Student: The target is a ricin B lectin domain-containing protein from Vairimorpha ceranae, possibly just one domain of it.

Target sequence: MLLVYINFSLQFYIKHFYDNLYIGGKVDVSDYTPVEPEGITERGDFQIEYNKDGLLLIKPKFGNKTWDIGDEWTLTYWRRHGEPNQLFYFDYLGPFTYAIKNRGKCLEYNSSTKRYIASKCNYTANQRFAFIRTLDEERSRTF

Starting minibinder, 65 residues: MSDAERLERLLAAPEEELDALLEQVDDLERFVEFVDEVADTVPRAQVPVLVRVELKYEERAARRR

Here is the predicted structure of the unmutated complex.
Amino acid sequence: MLLVYINFSLQFYIKHFYDNLYIGGKVDVSDYTPVEPEGITERGDFQIEYNKDGLLLIKPKFGNKTWDIGDEWTLTYWRRHGEPNQLFYFDYLGPFTYAIKNRGKCLEYNSSTKRYIASKCNYTANQRFAFIRTLDEERSRTF
Amino acid sequence: MSDAERLERLLAAPEEELDALLEQVDDLERFVEFVDEVADTVPRAQVPVLVRVELKYEERAARRR
Repeated sequence: MLLVYINFSLQFYIKHFYDNLYIGGKVDVSDYTPVEPEGITERGDFQIEYNKDGLLLIKPKFGNKTWDIGDEWTLTYWRRHGEPNQLFYFDYLGPFTYAIKNRGKCLEYNSSTKRYIASKCNYTANQRFAFIRTLDEERSRTF
Repeated sequence: MSDAERLERLLAAPEEELDALLEQVDDLERFVEFVDEVADTVPRAQVPVLVRVELKYEERAARRR
């Protein structure tokens, strides 16, 4: 297993580009629990580890599981093992705006299922995410 | 020092030095605008450094509001 070394921890919230929802961050879950959208009060406070190649393990701060793209390309929480299906990377799309990728596919929010999947990259609104670290209530936008 | 030279220093610096280097930037807003203009040229492996620069600006700007 190739381990990802923490060079320096990045910590931020991940907001949907199109609506006022955030990617949620559950801290005490079993394997295969889906990652779900949340409002500002339950938004995930994500902490990442990355290596010199820019590959990332992503998990909620204080969470017991990490992000995992598993069966049918579904984003869930899973115990950390560091295999390619748990290694993400970012593509810059514009100021403060990124695609989140795994094995060449883009993370995509599906509002009908309220789930995230990795799918073919088309960079539409559902595949674009804003990284936010503001603690200012004005920057938190809406509640 | 030019914005390009500053970015080169950030991309070459050890991770633990990045915050200190960013604290030395007088006009962080202008520097972030430059970084965003050239972001497409930064290799994928260094994109986390770009994220860090942008988040530092957001953090500093939020303290002024």

How does the binder sit?

Tutor: All structures and outcomes here are computed, not measured. The binder's fourth helix lies across a largely aromatic surface, where its Val47, Val51 and Leu55 between them meet target Phe12, Phe90, Tyr98 and Phe131. Its third helix rests against target Tyr92 and Pro95, and Glu15 on its second hydrogen-bonds to target Tyr50.

Student: Is swapping binder Leu55 to Pro predicted to tighten binding?

Tutor: No, predicted binding is far weaker. Leucine lies against target Phe12, Phe131 and Ile132, whereas the mutant has no reliable placement. Proline probably disrupts the fourth helix as well as removing that packing.

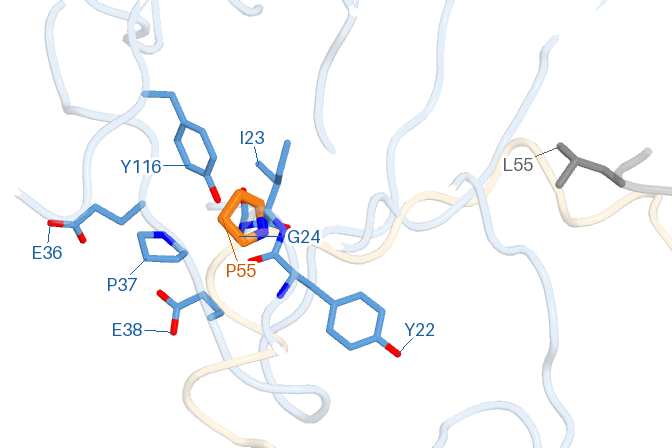
Leu55 to Pro is overlaid on the earlier pose, with the old side chain gray, the new one orange and target residues, including Tyr22, Ile23 and Tyr116, blue. Dashes in these pictures mark polar contacts in a single prediction; some don't hold up in repeat predictions, and the text doesn't count them.

Student: With Glu58 to Gln, does the modelled binder hold on as well as before?

Tutor: Yes, and even better, so this becomes the baseline. On the fourth helix, glutamate hydrogen-bonds to the backbone of target Arg133. Glutamine keeps that bond and adds one to the backbone of target Phe131. Its amide can donate as well as accept hydrogen bonds, which plausibly suits this stretch of backbone.

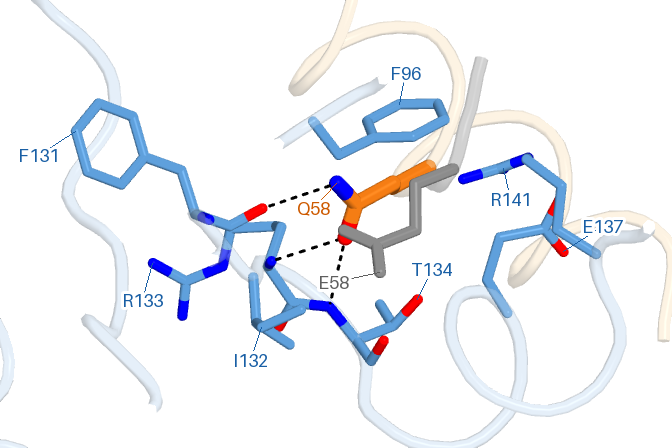
Glu58 to Gln is shown with target Phe96, Phe131, Ile132, Arg133 and Glu137.

Student: Is Ala39 to Asp expected to bind worse?

Tutor: Yes, far worse. Both residues touch target Tyr92 from the third helix, but the mutant loses the backbone hydrogen bond from binder Asp36 to that tyrosine. A larger, charged group probably fits poorly against the ring.

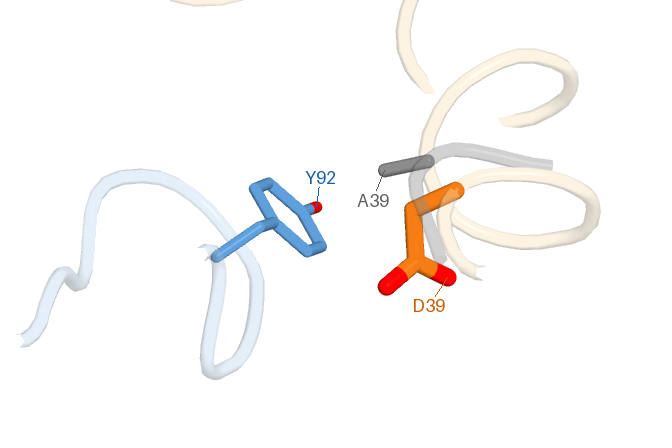
Ala39 to Asp is shown beside target Tyr92.

Student: Does Arg52 to Gln damage predicted binding?

Tutor: It doesn't; binding is stable, and the baseline stays. From the fourth helix, arginine contacts target Phe8 and Leu10 and hydrogen-bonds to Ser9. Glutamine retains only the Leu10 contact, suggesting that the charge and hydrogen bond are dispensable.

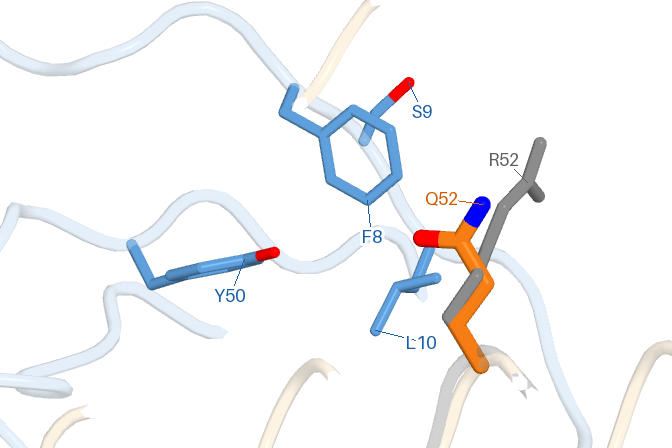
Arg52 to Gln is shown with target Phe8, Ser9, Leu10 and Tyr50.

Student: What is the net effect of Arg44 to Tyr?

Tutor: A large loss in predicted binding. Arginine, early in the fourth helix, leans on target Tyr89 and hydrogen-bonds to the backbone of target Asp53. The mutant cannot be placed with confidence. Perhaps a rigid ring cannot reproduce arginine's flexible reach.

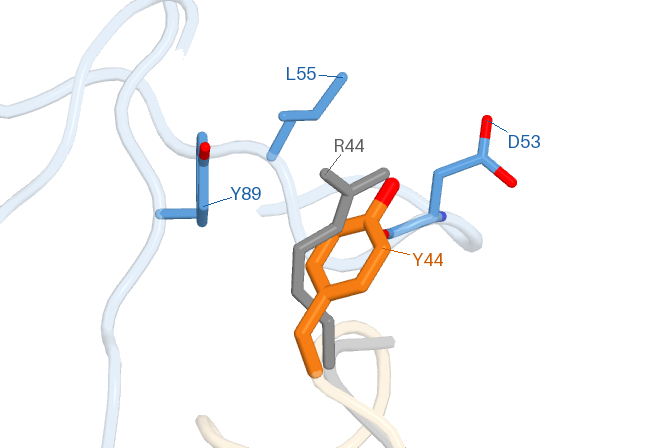
Arg44 to Tyr is overlaid on the earlier pose near target Asp53, Leu55 and Tyr89.

Student: Does Pro48 to Ala lose predicted affinity?

Tutor: No, it is preserved, and the baseline keeps proline. Either residue sits against target Tyr50 from the fourth helix, so the proline ring itself seems unnecessary.

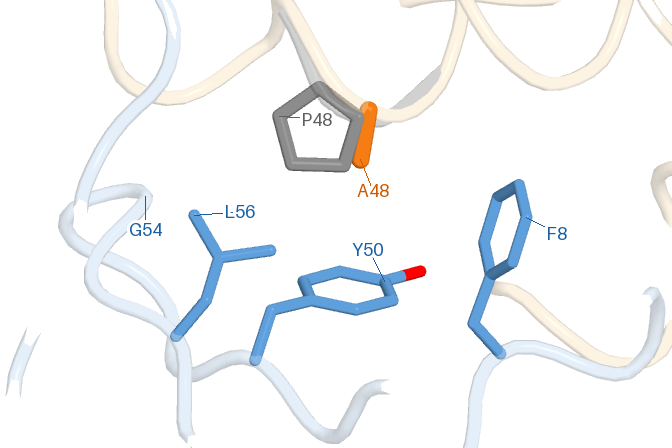
Pro48 to Ala is shown with target Phe8, Tyr50, Gly54 and Leu56.

Student: Is Asp36 to Leu predicted to bind more tightly than the baseline?

Tutor: No, much more weakly. On the third helix, aspartate touches target Pro95, and its backbone hydrogen-bonds to target Tyr92. Leucine lacks that bond but touches target Tyr92, Pro95 and Phe143, while binder Val51 and Arg52 lose target Phe8. The contacts don't settle the cause, though the binder may sit less well overall.

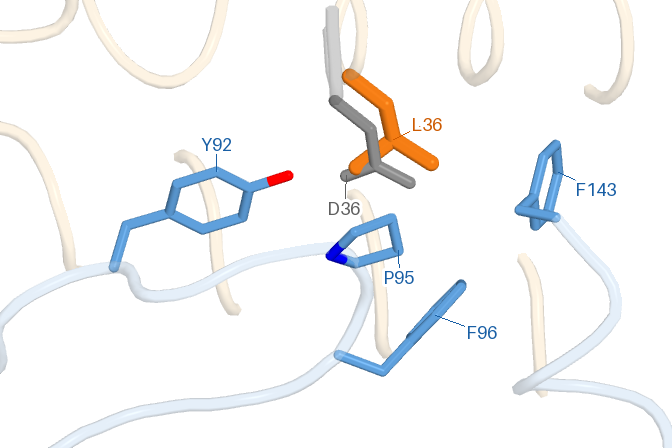
Asp36 to Leu is shown with target Tyr92, Pro95, Phe96 and Phe143.

Student: With Arg52 to Gly, is the modelled hold as good as before?

Tutor: No, it holds on less well. Arginine's contacts with target Phe8 and Leu10 nearly vanish, and its bond to Ser9 goes. Glutamine still reached Leu10, so the position may need a side chain for packing; glycine may also loosen the helix.

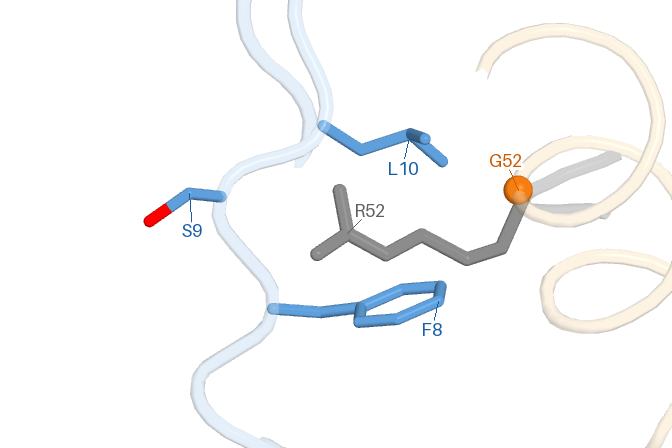
Arg52 to Gly is shown with target Phe8, Ser9 and Leu10.

Student: Is Tyr57 to Asn expected to bind worse?

Tutor: Yes, much worse. This fourth-helix tyrosine rests on target Phe96 and Glu137, whereas asparagine makes no lasting contact. Binder Glu15 and Asp36 also lose their hydrogen bonds to target Tyr50 and Tyr92, respectively, so the ring may help seat the whole binder.

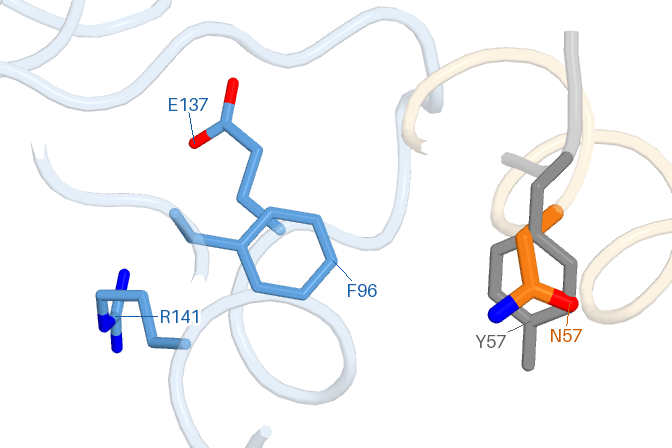
Tyr57 to Asn is shown with target Phe96, Glu137 and Arg141.

Student: Does Leu11 to Ala harm computed binding?

Tutor: It doesn't; binding holds steady, and the swap is not kept. Neither residue has a persistent target contact from the first helix, which probably explains the tolerance.

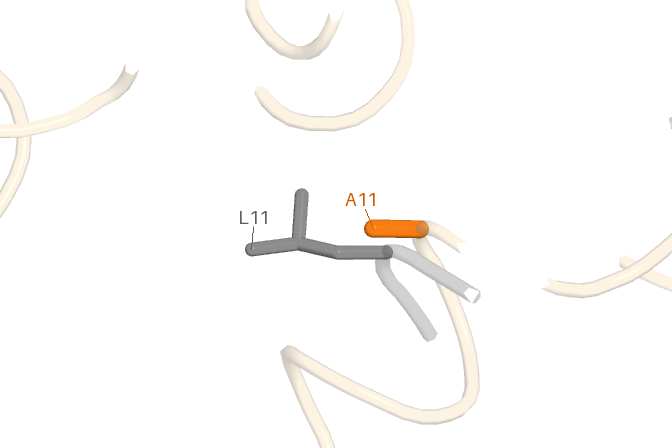
Leu11 to Ala is shown with no target residue close enough to draw.

Student: What does Asp36 to His do overall?

Tutor: It gives a net gain in predicted binding and joins Gln58 in the baseline. Histidine keeps aspartate's contact with target Pro95 and adds packing against target Tyr92 and Phe96. Like leucine, it lacks the backbone hydrogen bond, so that loss alone cannot explain leucine's result. A flat, polar ring may suit these aromatic neighbours better than a branched hydrocarbon.

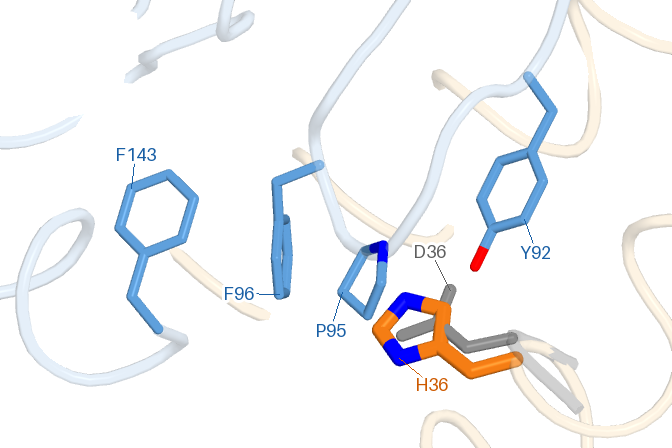
Asp36 to His is shown with target Tyr92, Pro95, Phe96 and Phe143.

Student: Does Glu37 to Ala cost any predicted affinity?

Tutor: No, it stays about the same, and the baseline is unchanged. Although next to binder His36, this position makes no stable target contact with either side chain.

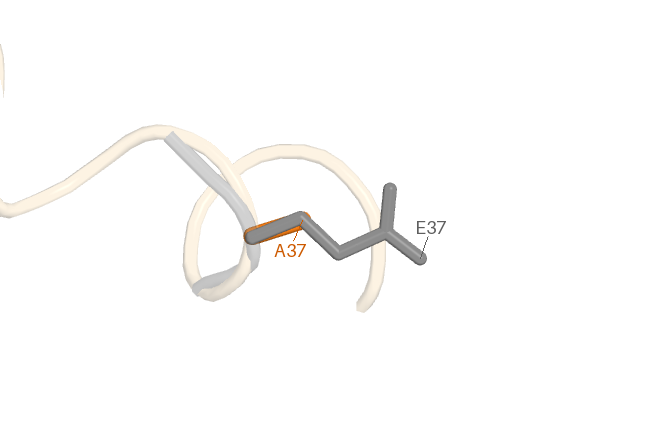
Glu37 to Ala is shown with no target residue near enough to draw.

Student: Does Asp40 to Leu tighten modelled binding?

Tutor: No, it weakens it. Aspartate only grazes target Tyr92 from the third helix. Leucine settles against it, but binder Arg52 and Leu55 lose target Phe8, and binder Glu15 loses target Ile6. The local gain may come at the expense of fit elsewhere.

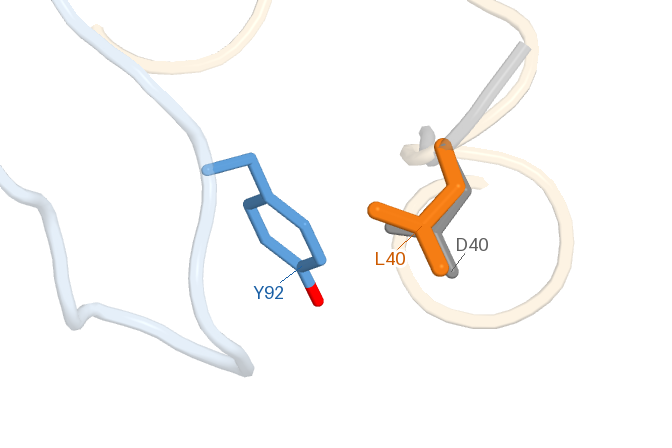
Asp40 to Leu is shown beside target Tyr92.

Student: Is Pro48 to Ile predicted to hold on as well as the baseline?

Tutor: Yes, about as well, and proline stays. Isoleucine keeps the contact with target Tyr50 and also reaches target Ile48 and Phe90. Meanwhile binder Gln58 loses target Phe96, so gains and losses may cancel.

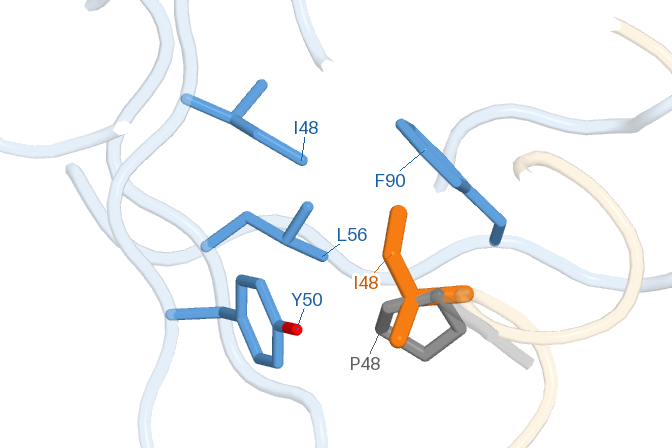
Binder Pro48 to Ile is shown with target Ile48, Tyr50, Leu56 and Phe90.

Student: Is Arg52 to Phe expected to bind worse?

Tutor: No, better, and it enters the baseline. Phenylalanine keeps arginine's contacts with target Phe8 and Leu10 while giving up the hydrogen bond to Ser9. A nonpolar ring probably matches these greasy side chains better than a charged group does.

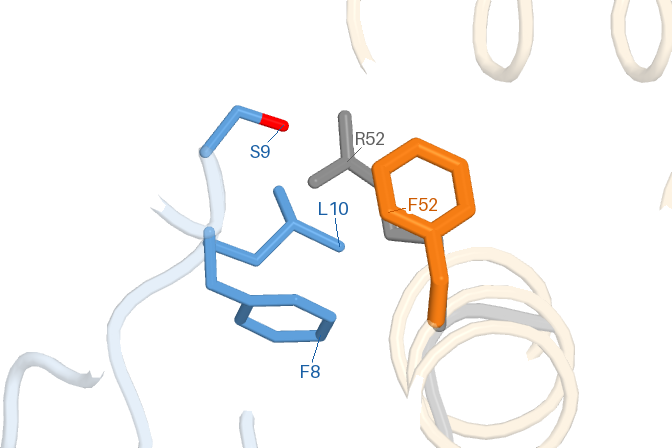
Arg52 to Phe is shown with target Phe8, Ser9 and Leu10.

Student: Does Pro48 to Glu damage predicted binding?

Tutor: It does; binding suffers greatly. Proline rests on target Tyr50, but the mutant has no dependable bound arrangement. Since alanine and isoleucine are both tolerated, the likely problem is a charge in largely nonpolar surroundings.

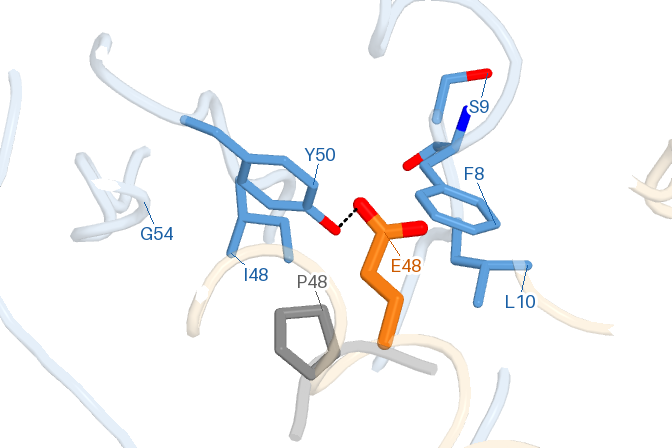
Binder Pro48 to Glu is shown with target Phe8, Ile48, Tyr50 and Gly54.

Student: Which design comes out best overall?

Tutor: The one combining Glu58 to Gln, Asp36 to His and Arg52 to Phe. It is predicted to bind far better than the start, with a confidently modelled interface.

Final sequence: MSDAERLERLLAAPEEELDALLEQVDDLERFVEFVHEVADTVPRAQVPVLVFVELKYQERAARRR

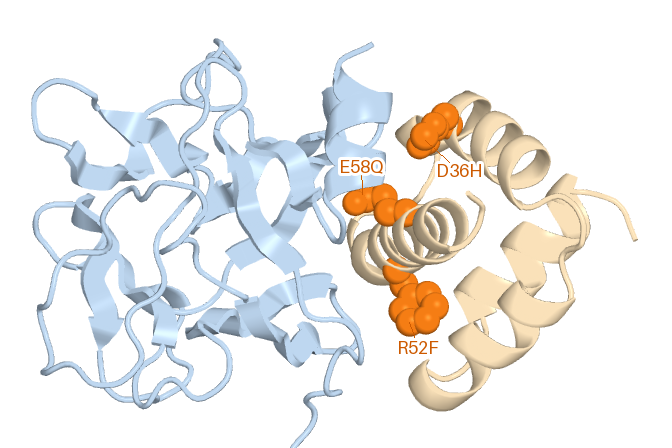
The final complex shows the target in pale blue and the binder in pale orange, with side chains that differ from the start as orange spheres.

Student: So what does this target want from a binder?

Tutor: The predictions favor an intact fourth helix that presents nonpolar Val47, Val51 and Leu55 to the target's aromatic surface, though the valines' role rests on contacts alone. On that helix, they favor arginine at 44 by target Tyr89, a nonpolar residue at 48 by target Tyr50, and phenylalanine at 52 against target Phe8 and Leu10. Further along, they favor tyrosine at 57 on target Phe96 and glutamine at 58 to hydrogen-bond with the target backbone. On the third helix, they prefer histidine at 36 and a small alanine at 39, both beside target Tyr92.

They argue against giving the binder proline at 55, glycine at 52, negative charge at 39 or 48, tyrosine at 44 or asparagine at 57. They also disfavor leucine at 36 or 40, where extra local packing comes with lost contacts elsewhere.